Mutations in a minibinder against a YncE family protein

The target is a YncE family protein from Enterobacteriaceae.

Target sequence: MKVPQAQGATDIARDPQTGRLYVASQETNNVVVLDADGKVLADTYIGAGGVSVVWDPLTSQVFAATRAGGTVAVLNKDGKLVANIPMDNTPNNLSAGPDGAVYLVSMYGTTGDKVQTGSVTKITAQK

Starting binder sequence: LPPLPEDAISPEDLSPEDLAAMQYDPEKGELIVGGRRFRVVAVREVVIDGFRVLDVRLELIEVLSEEEAQ

This is the structural model for those sequences.
């Protein structure tokens, strides 16, 4: 089934409790929420170049990284934007950790001095 | 999008399994993750919109062989 609201989809996360899908898109710059039958429930702008999305089962939140936008967007289970966290590096890949934290890998770059640098960022909901 | 160097970490380089196996040596200031050894060059922690964000800036030291990564 084609979802025209999500062009250039780069990653999909799934909530196993509801069967909802969260689709991050590079061309349309959004997260689309689908129910288990493929019906669009939400369409939320997150920033330029969605490249990674994860579902965090401990917080029931969705995290999506934008490469050109330079952010991690946080949405609730219904697709409402909760936060848009700016990053210093270029976000690449998100992983949900077993502790309820979400980890971001940002791209290594090289400069004129040839030092390869990057980051690992741990994002945790504050109690 | 900025071009990647040939040895850049790809968007899928770190799995949940890699994160669970992550090793930090505080005496040397080194982190081993995803089959690579890194020097920790900066650590920054901020709270943004109710999220604690721990940002660890890394410089790559080496790519480990399978023996070294075990």
């Amino acid at each position: 089934m084609k979802v025209p609201q999500a062009q250039g989809a780069t990653d999909i996360a799934r909530d196993p409790q509801t069967g909802r899908l969260y689709v991050a898109s590079q061309e349309t710059n959004n997260v689309v929420v689908l129910d288990a039958d493929g019906k669009v429930l939400a369409d939320t702008y997150i920033g330029a170049g969605g490249v990674s999305v994860v579902w965090d089962p401990l917080t029931s939140q969705v995290f999506a990284a934008t490469r050109a936008g330079g952010t991690v967007a946080v949405l609730n289970k219904d697709g409402k934007l909760v936060a848009n966290i700016p990053m210093d590096n270029t976000p690449n890949n998100l992983s949900a950790g077993p502790d309820g934290a979400v980890y971001l890998v940002s791209m290594y770059g090289t400069t004129g001095d040839k030092v390869q640098t990057g980051s690992v960022t741990k994002i945790t909901a504050q109690k | 999008l900025p071009p990647l160097p040939e040895d850049a970490i790809s968007p899928e380089d770190l799995s949940p399994e890699d994160l669970a196996a992550m090793q930090y040596d505080p005496e040397k200031g080194e982190l081993i993750v995803g089959g690579r050894r890194f020097r920790v060059v900066a650590v920054r922690e901020v709270v943004i919109d109710g999220f604690r964000v721990l940002d660890v800036r890394l410089e790559l030291i080496e790519v480990l062989s399978e023996e070294e990564a075990q």

All structures and outcomes here come from prediction rather than measurement, and real binding may differ.

1. Pro5→Glu/Leu14→Ala/Leu19→Ile makes predicted binding little different. In the binder's first helix, Ile19 rests against target Tyr103 as leucine does. In the preceding loop, Ala14 loses a backbone hydrogen bond to target Ser95 and most of its packing on target Val105, while Glu5 finds no steady partner. Binder Pro16 now meets target Ser95, perhaps compensating. The starting sequence remains the working design.

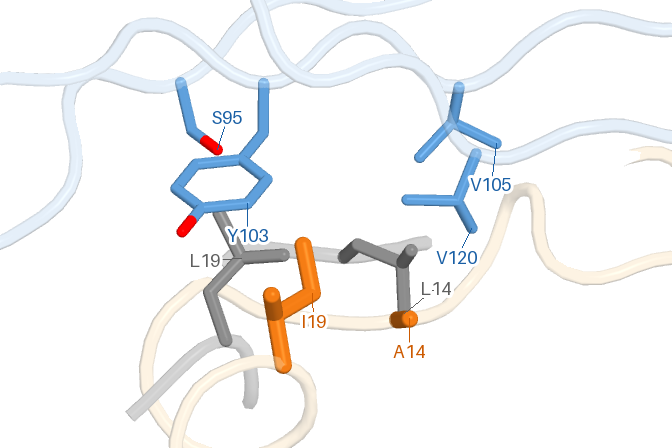
Leu19→Ile and Leu14→Ala near target Ser95, Tyr103, Val105 and Val120, with old side chains gray, new ones orange and target residues blue. Each close-up shows one of several predicted models, with close polar atoms joined by dashes; the description keeps to bonds found in a majority of the models.

2. With Leu19→Phe/Asp49→Glu, modelled binding is essentially unaffected. Phe19 leaves target Tyr103 for target Val105 and Val120, trading one hydrophobic contact for others. The longer Glu49, in a binder loop, reaches target Ala83 and hydrogen-bonds to the backbone of target Asn84, but binder Leu14 loses its bond to target Ser95. Neither mutation is kept.

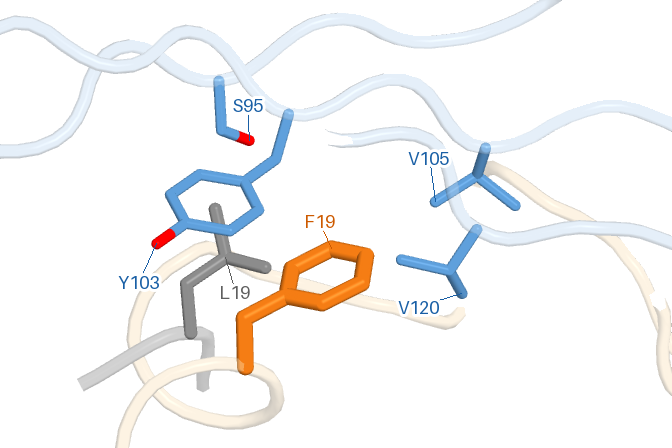
Leu19→Phe beside target Ser95, Tyr103, Val105 and Val120.

3. For binding to the target, Asp55→Lys/Val56→Ala/Arg57→Tyr is predicted to be beneficial. All three lie in the binder's fourth strand, which pairs with a target strand. Asp55 sits close to the like charge of target Asp88; lysine forms a salt bridge there, hydrogen-bonds to target Asn89 and packs against target Ser119 and Thr121. Tyr57 also bonds to target Asp88, whereas arginine only grazes target Gly118 and Ser119. Ala56 keeps the backbone pairing with target Val120. Charge complementarity may contribute, but no mutation is isolated. This becomes the working design.

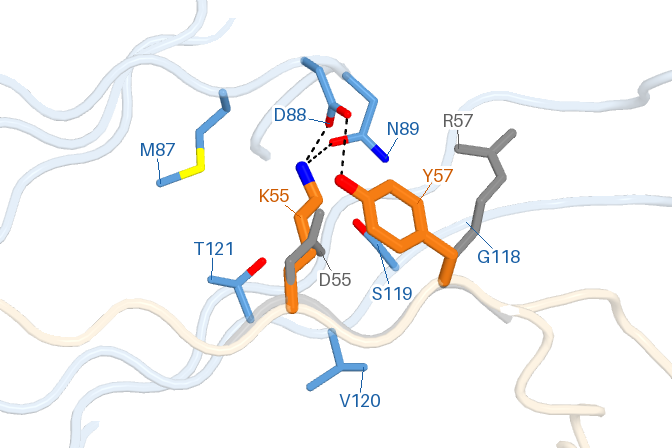
Asp55→Lys and Arg57→Tyr with target Asp88, Asn89, Ser119 and Thr121.

4. The Pro2→Arg/Phe51→Met/Leu58→Lys change seems to hurt predicted binding badly, leaving no reliable complex to inspect. In the working design, binder Pro2 has no steady partner, but Phe51 fills a hydrophobic pocket of target Phe63, Val74, Ala83, Ile85, Ile123 and Ala125, and Leu58 lies against target Ser119 and Val120. Losing the ring, or putting a charge beside that valine, could be responsible. The mutations are discarded.

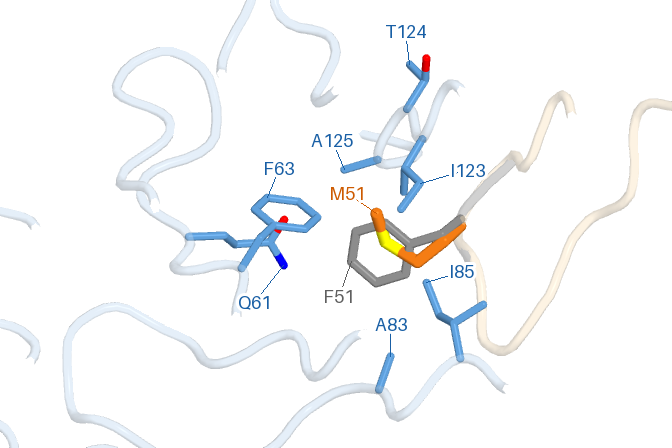
Phe51→Met among target Phe63, Ala83, Ile85, Ile123 and Ala125.

5. Glu12→Asp/Leu19→Asp/Tyr57→Ile makes computed binding weaker, and the binder shifts. Asp19 gives up leucine's contacts with target Ser95 and Tyr103, Ile57 cannot hydrogen-bond to target Asp88, and Asp12 loses a marginal touch on target Asn92. Since isoleucine and phenylalanine are tolerated at binder position 19, a carboxylate facing this largely nonpolar surface is a reasonable suspect. The working design stands.

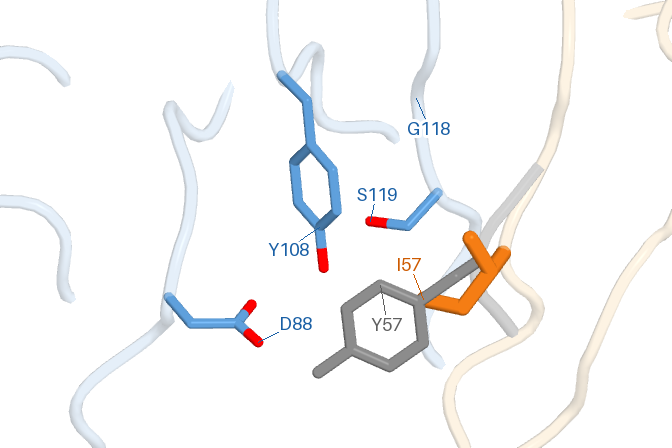
Tyr57→Ile near target Asp88, Tyr108, Gly118 and Ser119.

6. As for Phe51→Tyr/Leu60→Val, predicted binding is about the same. Tyr51 keeps the whole pocket, and its hydroxyl adds a hydrogen bond to target Gln61. At the end of the binder strand, Val60 loses both the backbone pairing and the packing with target Gln116. A gain and a loss may cancel, or both may be small. Neither is carried forward.

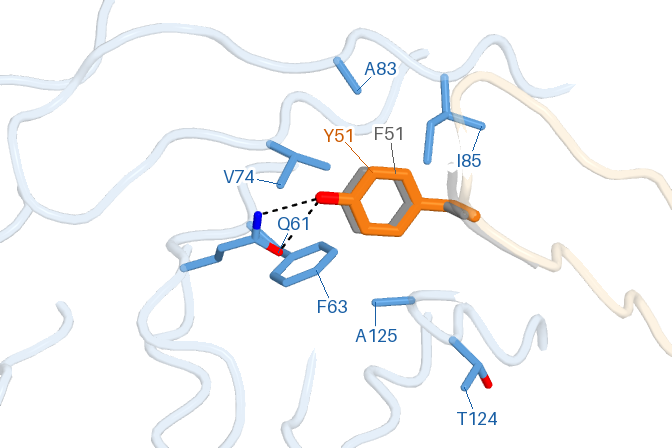
Phe51→Tyr with target Gln61, Phe63, Val74, Ala83, Ile85 and Ala125.

7. Arg52→Tyr/Lys55→Arg/Leu58→Ser is expected to be severely detrimental, and the binder cannot be placed with confidence. Arg52 normally pairs with target Thr124 through its backbone, and arginine at 55 preserves the charge facing target Asp88. Ser58, however, removes the hydrophobic side chain that covers target Val120. Both designs that make binder position 58 polar fail this way, which implicates it without proving the point. The design is dropped.

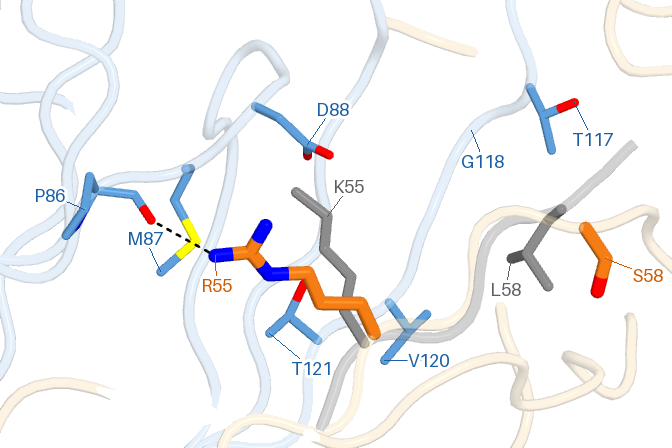
Lys55→Arg and Leu58→Ser near target Asp88, Gly118, Val120 and Thr121.

8. The Phe51→Tyr/Lys55→Asn change seems to do next to nothing for predicted binding. Tyr51 again fills the pocket and bonds to target Gln61. Asn55 gives up the salt bridge to target Asp88 and the bond to target Asn89, hydrogen-bonding to target Thr121 instead. The salt bridge therefore looks dispensable, at least alongside Tyr51. The working design is unchanged.

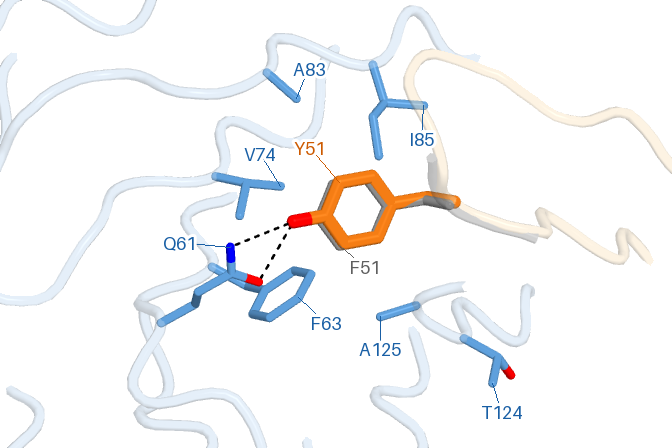
Phe51→Tyr in the pocket lined by target Phe63, Val74 and Ile85, with target Gln61 alongside.

9. Ile9→Tyr/Leu31→Phe/Tyr57→Asp makes modelled binding weaker and moves the binder. Tyr9, in the N-terminal loop, loses isoleucine's packing on target Met107. Asp57 loses the contacts with target Asp88, and its negative charge may be unwelcome near that carboxylate. Binder position 31, in the second strand, has no steady target contact either way, so any effect there is probably indirect. None is retained.

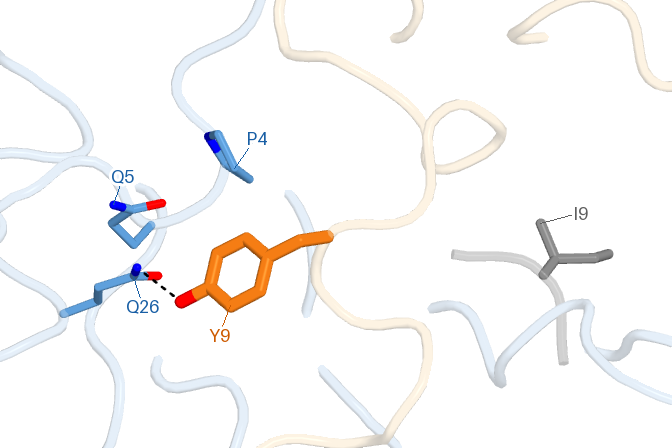
Ile9→Tyr with target Pro4, Gln5 and Gln26, the old binder superposed on the new pose.

10. With Ala56→Tyr/Ala69→Leu, predicted binding improves. Tyr56 makes the same backbone hydrogen bonding to target Val120 as alanine, and binder position 69, near the C-terminus, stays off the interface. The differences appear elsewhere: binder Pro11, Pro16 and Leu19 pick up target Asn93, Ser95 and Val105 respectively, while a few other contacts lapse. The larger side chains might steady the binder's own fold, but their target contacts do not explain the gain. This is the new working design.

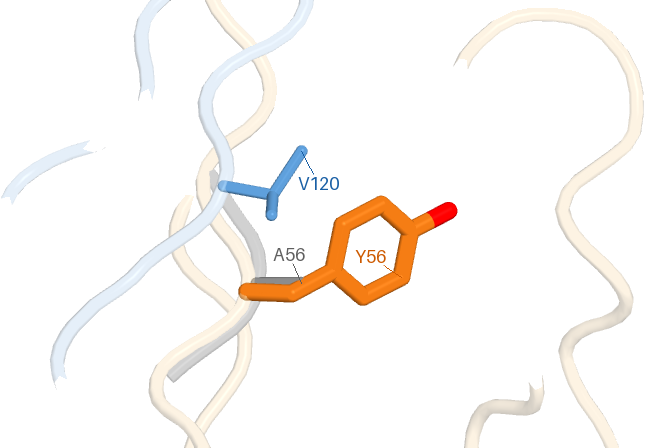
Ala56→Tyr opposite target Val120.

11. Pro2→Arg/Glu12→Gly/Lys55→Leu is detrimental to computed binding, and the binder settles differently. Leu55 retains only packing on target Thr121, with no polar bond. Arg2 finds no partner and Gly12 only brushes target Val105, while binder Pro11 comes away from target Asn92 and Asn93. As asparagine is tolerated at 55, the missing salt bridge alone is an unlikely cause; a nonpolar residue in that polar spot, or a loop loosened by glycine, may matter more. The mutations are set aside.

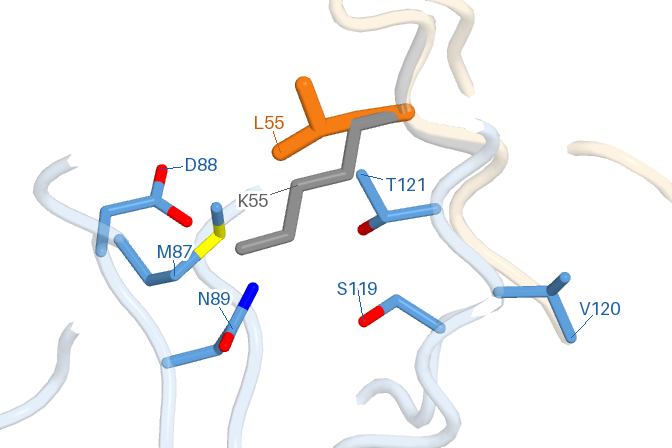
Lys55→Leu beside target Asp88, Asn89, Ser119 and Thr121.

12. The Val41→Leu/Tyr57→Arg change seems to help predicted binding. Restoring the original arginine sacrifices tyrosine's bond to target Asp88 and leaves only glancing contacts, and Leu41, in the binder's third strand, has no steady target partner. Elsewhere, binder Pro5 gains target Lys114, Met22 regains target Tyr103, and the backbone of Ile9 bonds to target Gln116. A positive charge near target Asp88 may be useful, though the mutated residues' contacts do not account for the result. Both mutations enter the working design.

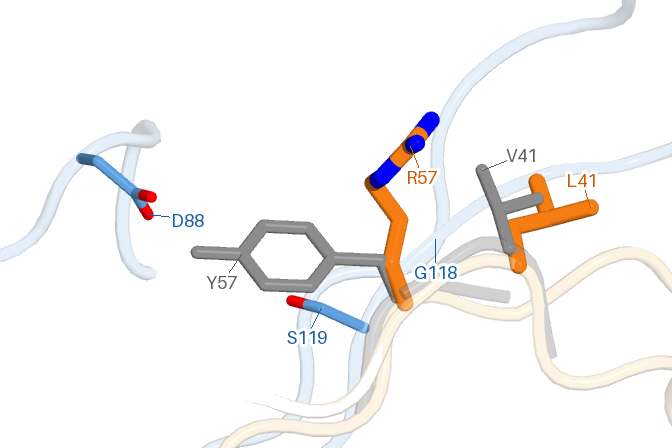
Tyr57→Arg and Val41→Leu, shown with target Asp88, Gly118 and Ser119.

13. Leu4→Phe/Tyr56→Ser/Glu59→Gln makes predicted binding much weaker, with no trustworthy binding mode. In the working design, Leu4 packs against target Tyr108, Tyr56 pairs with target Val120, and Glu59 lies on target Val115 and Thr117. Valine, alanine and tyrosine all support the pairing at binder position 56, so a small polar serine might undermine the strand, but the other two mutations could equally be involved. The design is abandoned.

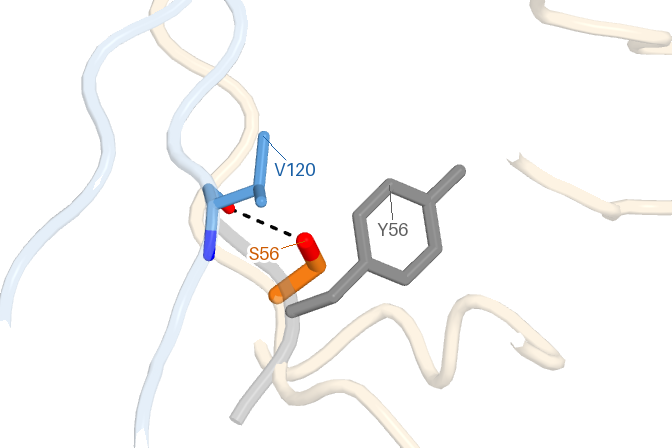
Tyr56→Ser opposite target Val120.

14. In the case of Arg52→Gln/Leu60→Val, modelled binding suffers. Gln52 preserves the backbone pairing with target Thr124. Val60 loses the pairing with target Gln116 and leans on target Thr117, while binder Ile9 releases target Met107 and Gln116. Val60 is tolerated in design 6, so either Gln52 contributes or the valine costs more now that Ile9 also holds target Gln116. The working design stays.

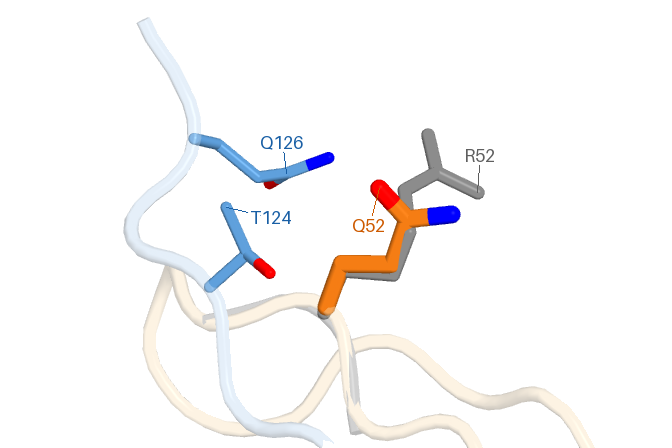
Arg52→Gln next to target Thr124 and Gln126.

15. For predicted binding, Ser10→Gly/Pro11→Ile/Val43→Met is roughly neutral. Ile11 keeps proline's contact with target Met107 but exchanges target Val105 for target Gly118 and Ser119. Binder positions 10 and 43 have no steady contacts before or after. The binder's N-terminus gains target Arg67 as Pro5 and Ile9 lose contacts, suggesting a loop with several comparable arrangements. Nothing is kept.

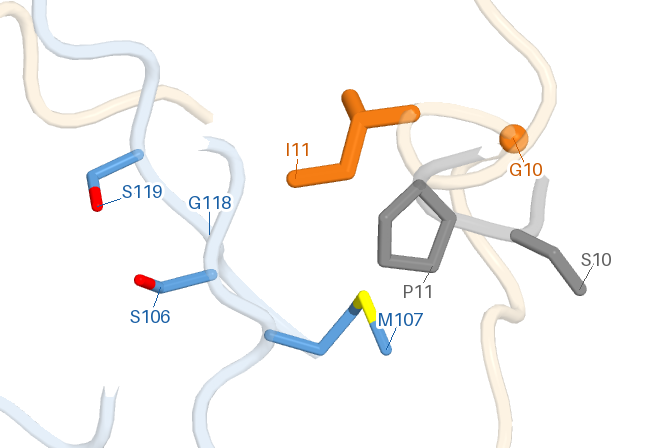
Pro11→Ile and Ser10→Gly near target Met107, Gly118 and Ser119, the old binder superposed on the new pose.

16. The Pro11→Ile/Lys55→Asp change appears to do little to computed binding. Ile11 now packs on target Val105, Gly118 and Ser119. Asp55 loses the salt bridge to target Asp88 but hydrogen-bonds to target Thr121, as asparagine does. That even a charge reversal is tolerated argues against crediting design 3 to the salt bridge alone. The working design keeps Pro11 and Lys55.

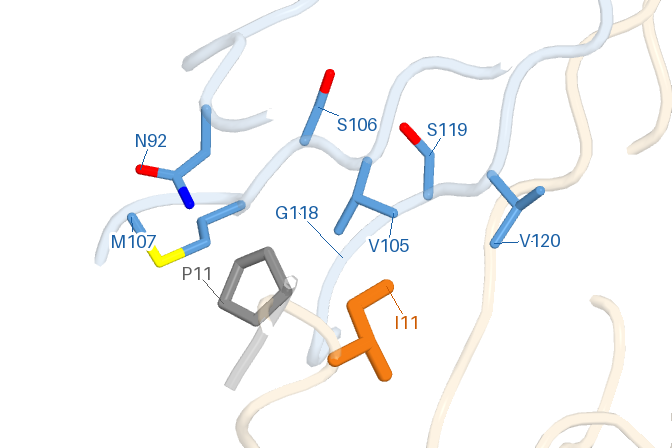
Pro11→Ile among target Val105, Met107, Gly118 and Ser119.

17. Ser10→Gly/Pro11→Ile makes no appreciable difference to predicted binding. Gly10 has no steady partner, and Ile11 again lies on target Val105, Gly118 and Ser119. Binder Pro2 and Leu4 reach target Arg67, while Pro5 leaves target Thr110 and Lys114. The outcome matches design 15, suggesting that Val43→Met matters little there. The pair is not adopted.

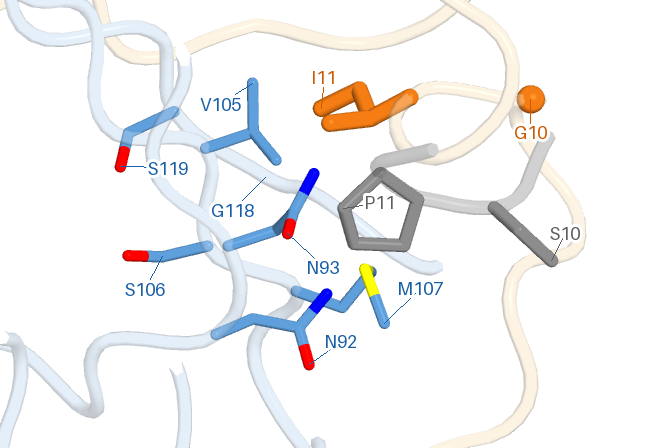
Pro11→Ile and Ser10→Gly with target Asn92, Val105, Met107, Gly118 and Ser119.

18. With Arg44→Glu/Leu60→Thr, predicted binding suffers. Arg44, on the binder's third strand, forms a salt bridge with target Asp88, and glutamate replaces that attraction with like charges at close range. Thr60 still bonds to the backbone of target Gln116, but the regular strand pairing there is gone, and binder Pro5 and Ile9 lose packing. Repulsion is a plausible cause, though it cannot be separated from the change at the strand's end. Neither mutation is kept.

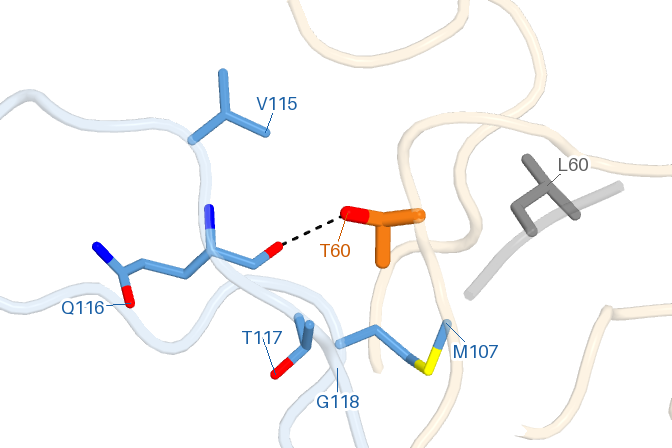
Leu60→Thr near target Val115, Gln116 and Thr117, the old binder superposed on the new pose.

Design 12 is the best overall, with a confidently modelled interface and much better predicted binding than the start. It carries Val41→Leu/Asp55→Lys/Val56→Tyr/Ala69→Leu, with position 57 back at arginine.

Final binder sequence: LPPLPEDAISPEDLSPEDLAAMQYDPEKGELIVGGRRFRVLAVREVVIDGFRVLKYRLELIEVLSEEELQ

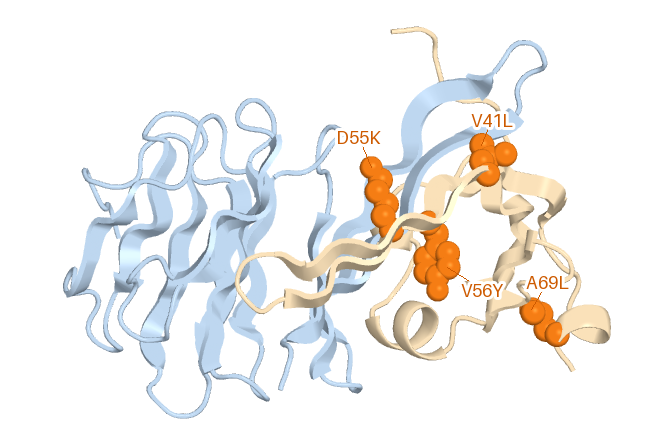
The whole final complex, with the target pale blue, the binder pale orange and side chains that differ from the start as orange spheres.

The predictions favor a binder that extends the target's sheet, pairing the even positions from 50 to 60 antiparallel with target Gln126 through Gln116. Along that strand they favor phenylalanine or tyrosine at 51 for the hydrophobic pocket, leucine at 58 over target Val120, tyrosine at 56, and leucine at 60 to maintain the last pairing. Around target Asp88, the best design places Arg44, Lys55 and Arg57, although asparagine or aspartate bonded to target Thr121 also serves at 55. A second patch, target Tyr103, Val105 and Met107, suits hydrophobic side chains at binder positions 9, 11 and 19, with some freedom of shape at 11 and 19.

The substitutions to avoid are polar residues at binder position 58, acids at 19, 44 and 57, serine at 56 and leucine at 55. Each appears only alongside other mutations in designs with weaker predicted binding, so these cautions remain inferences.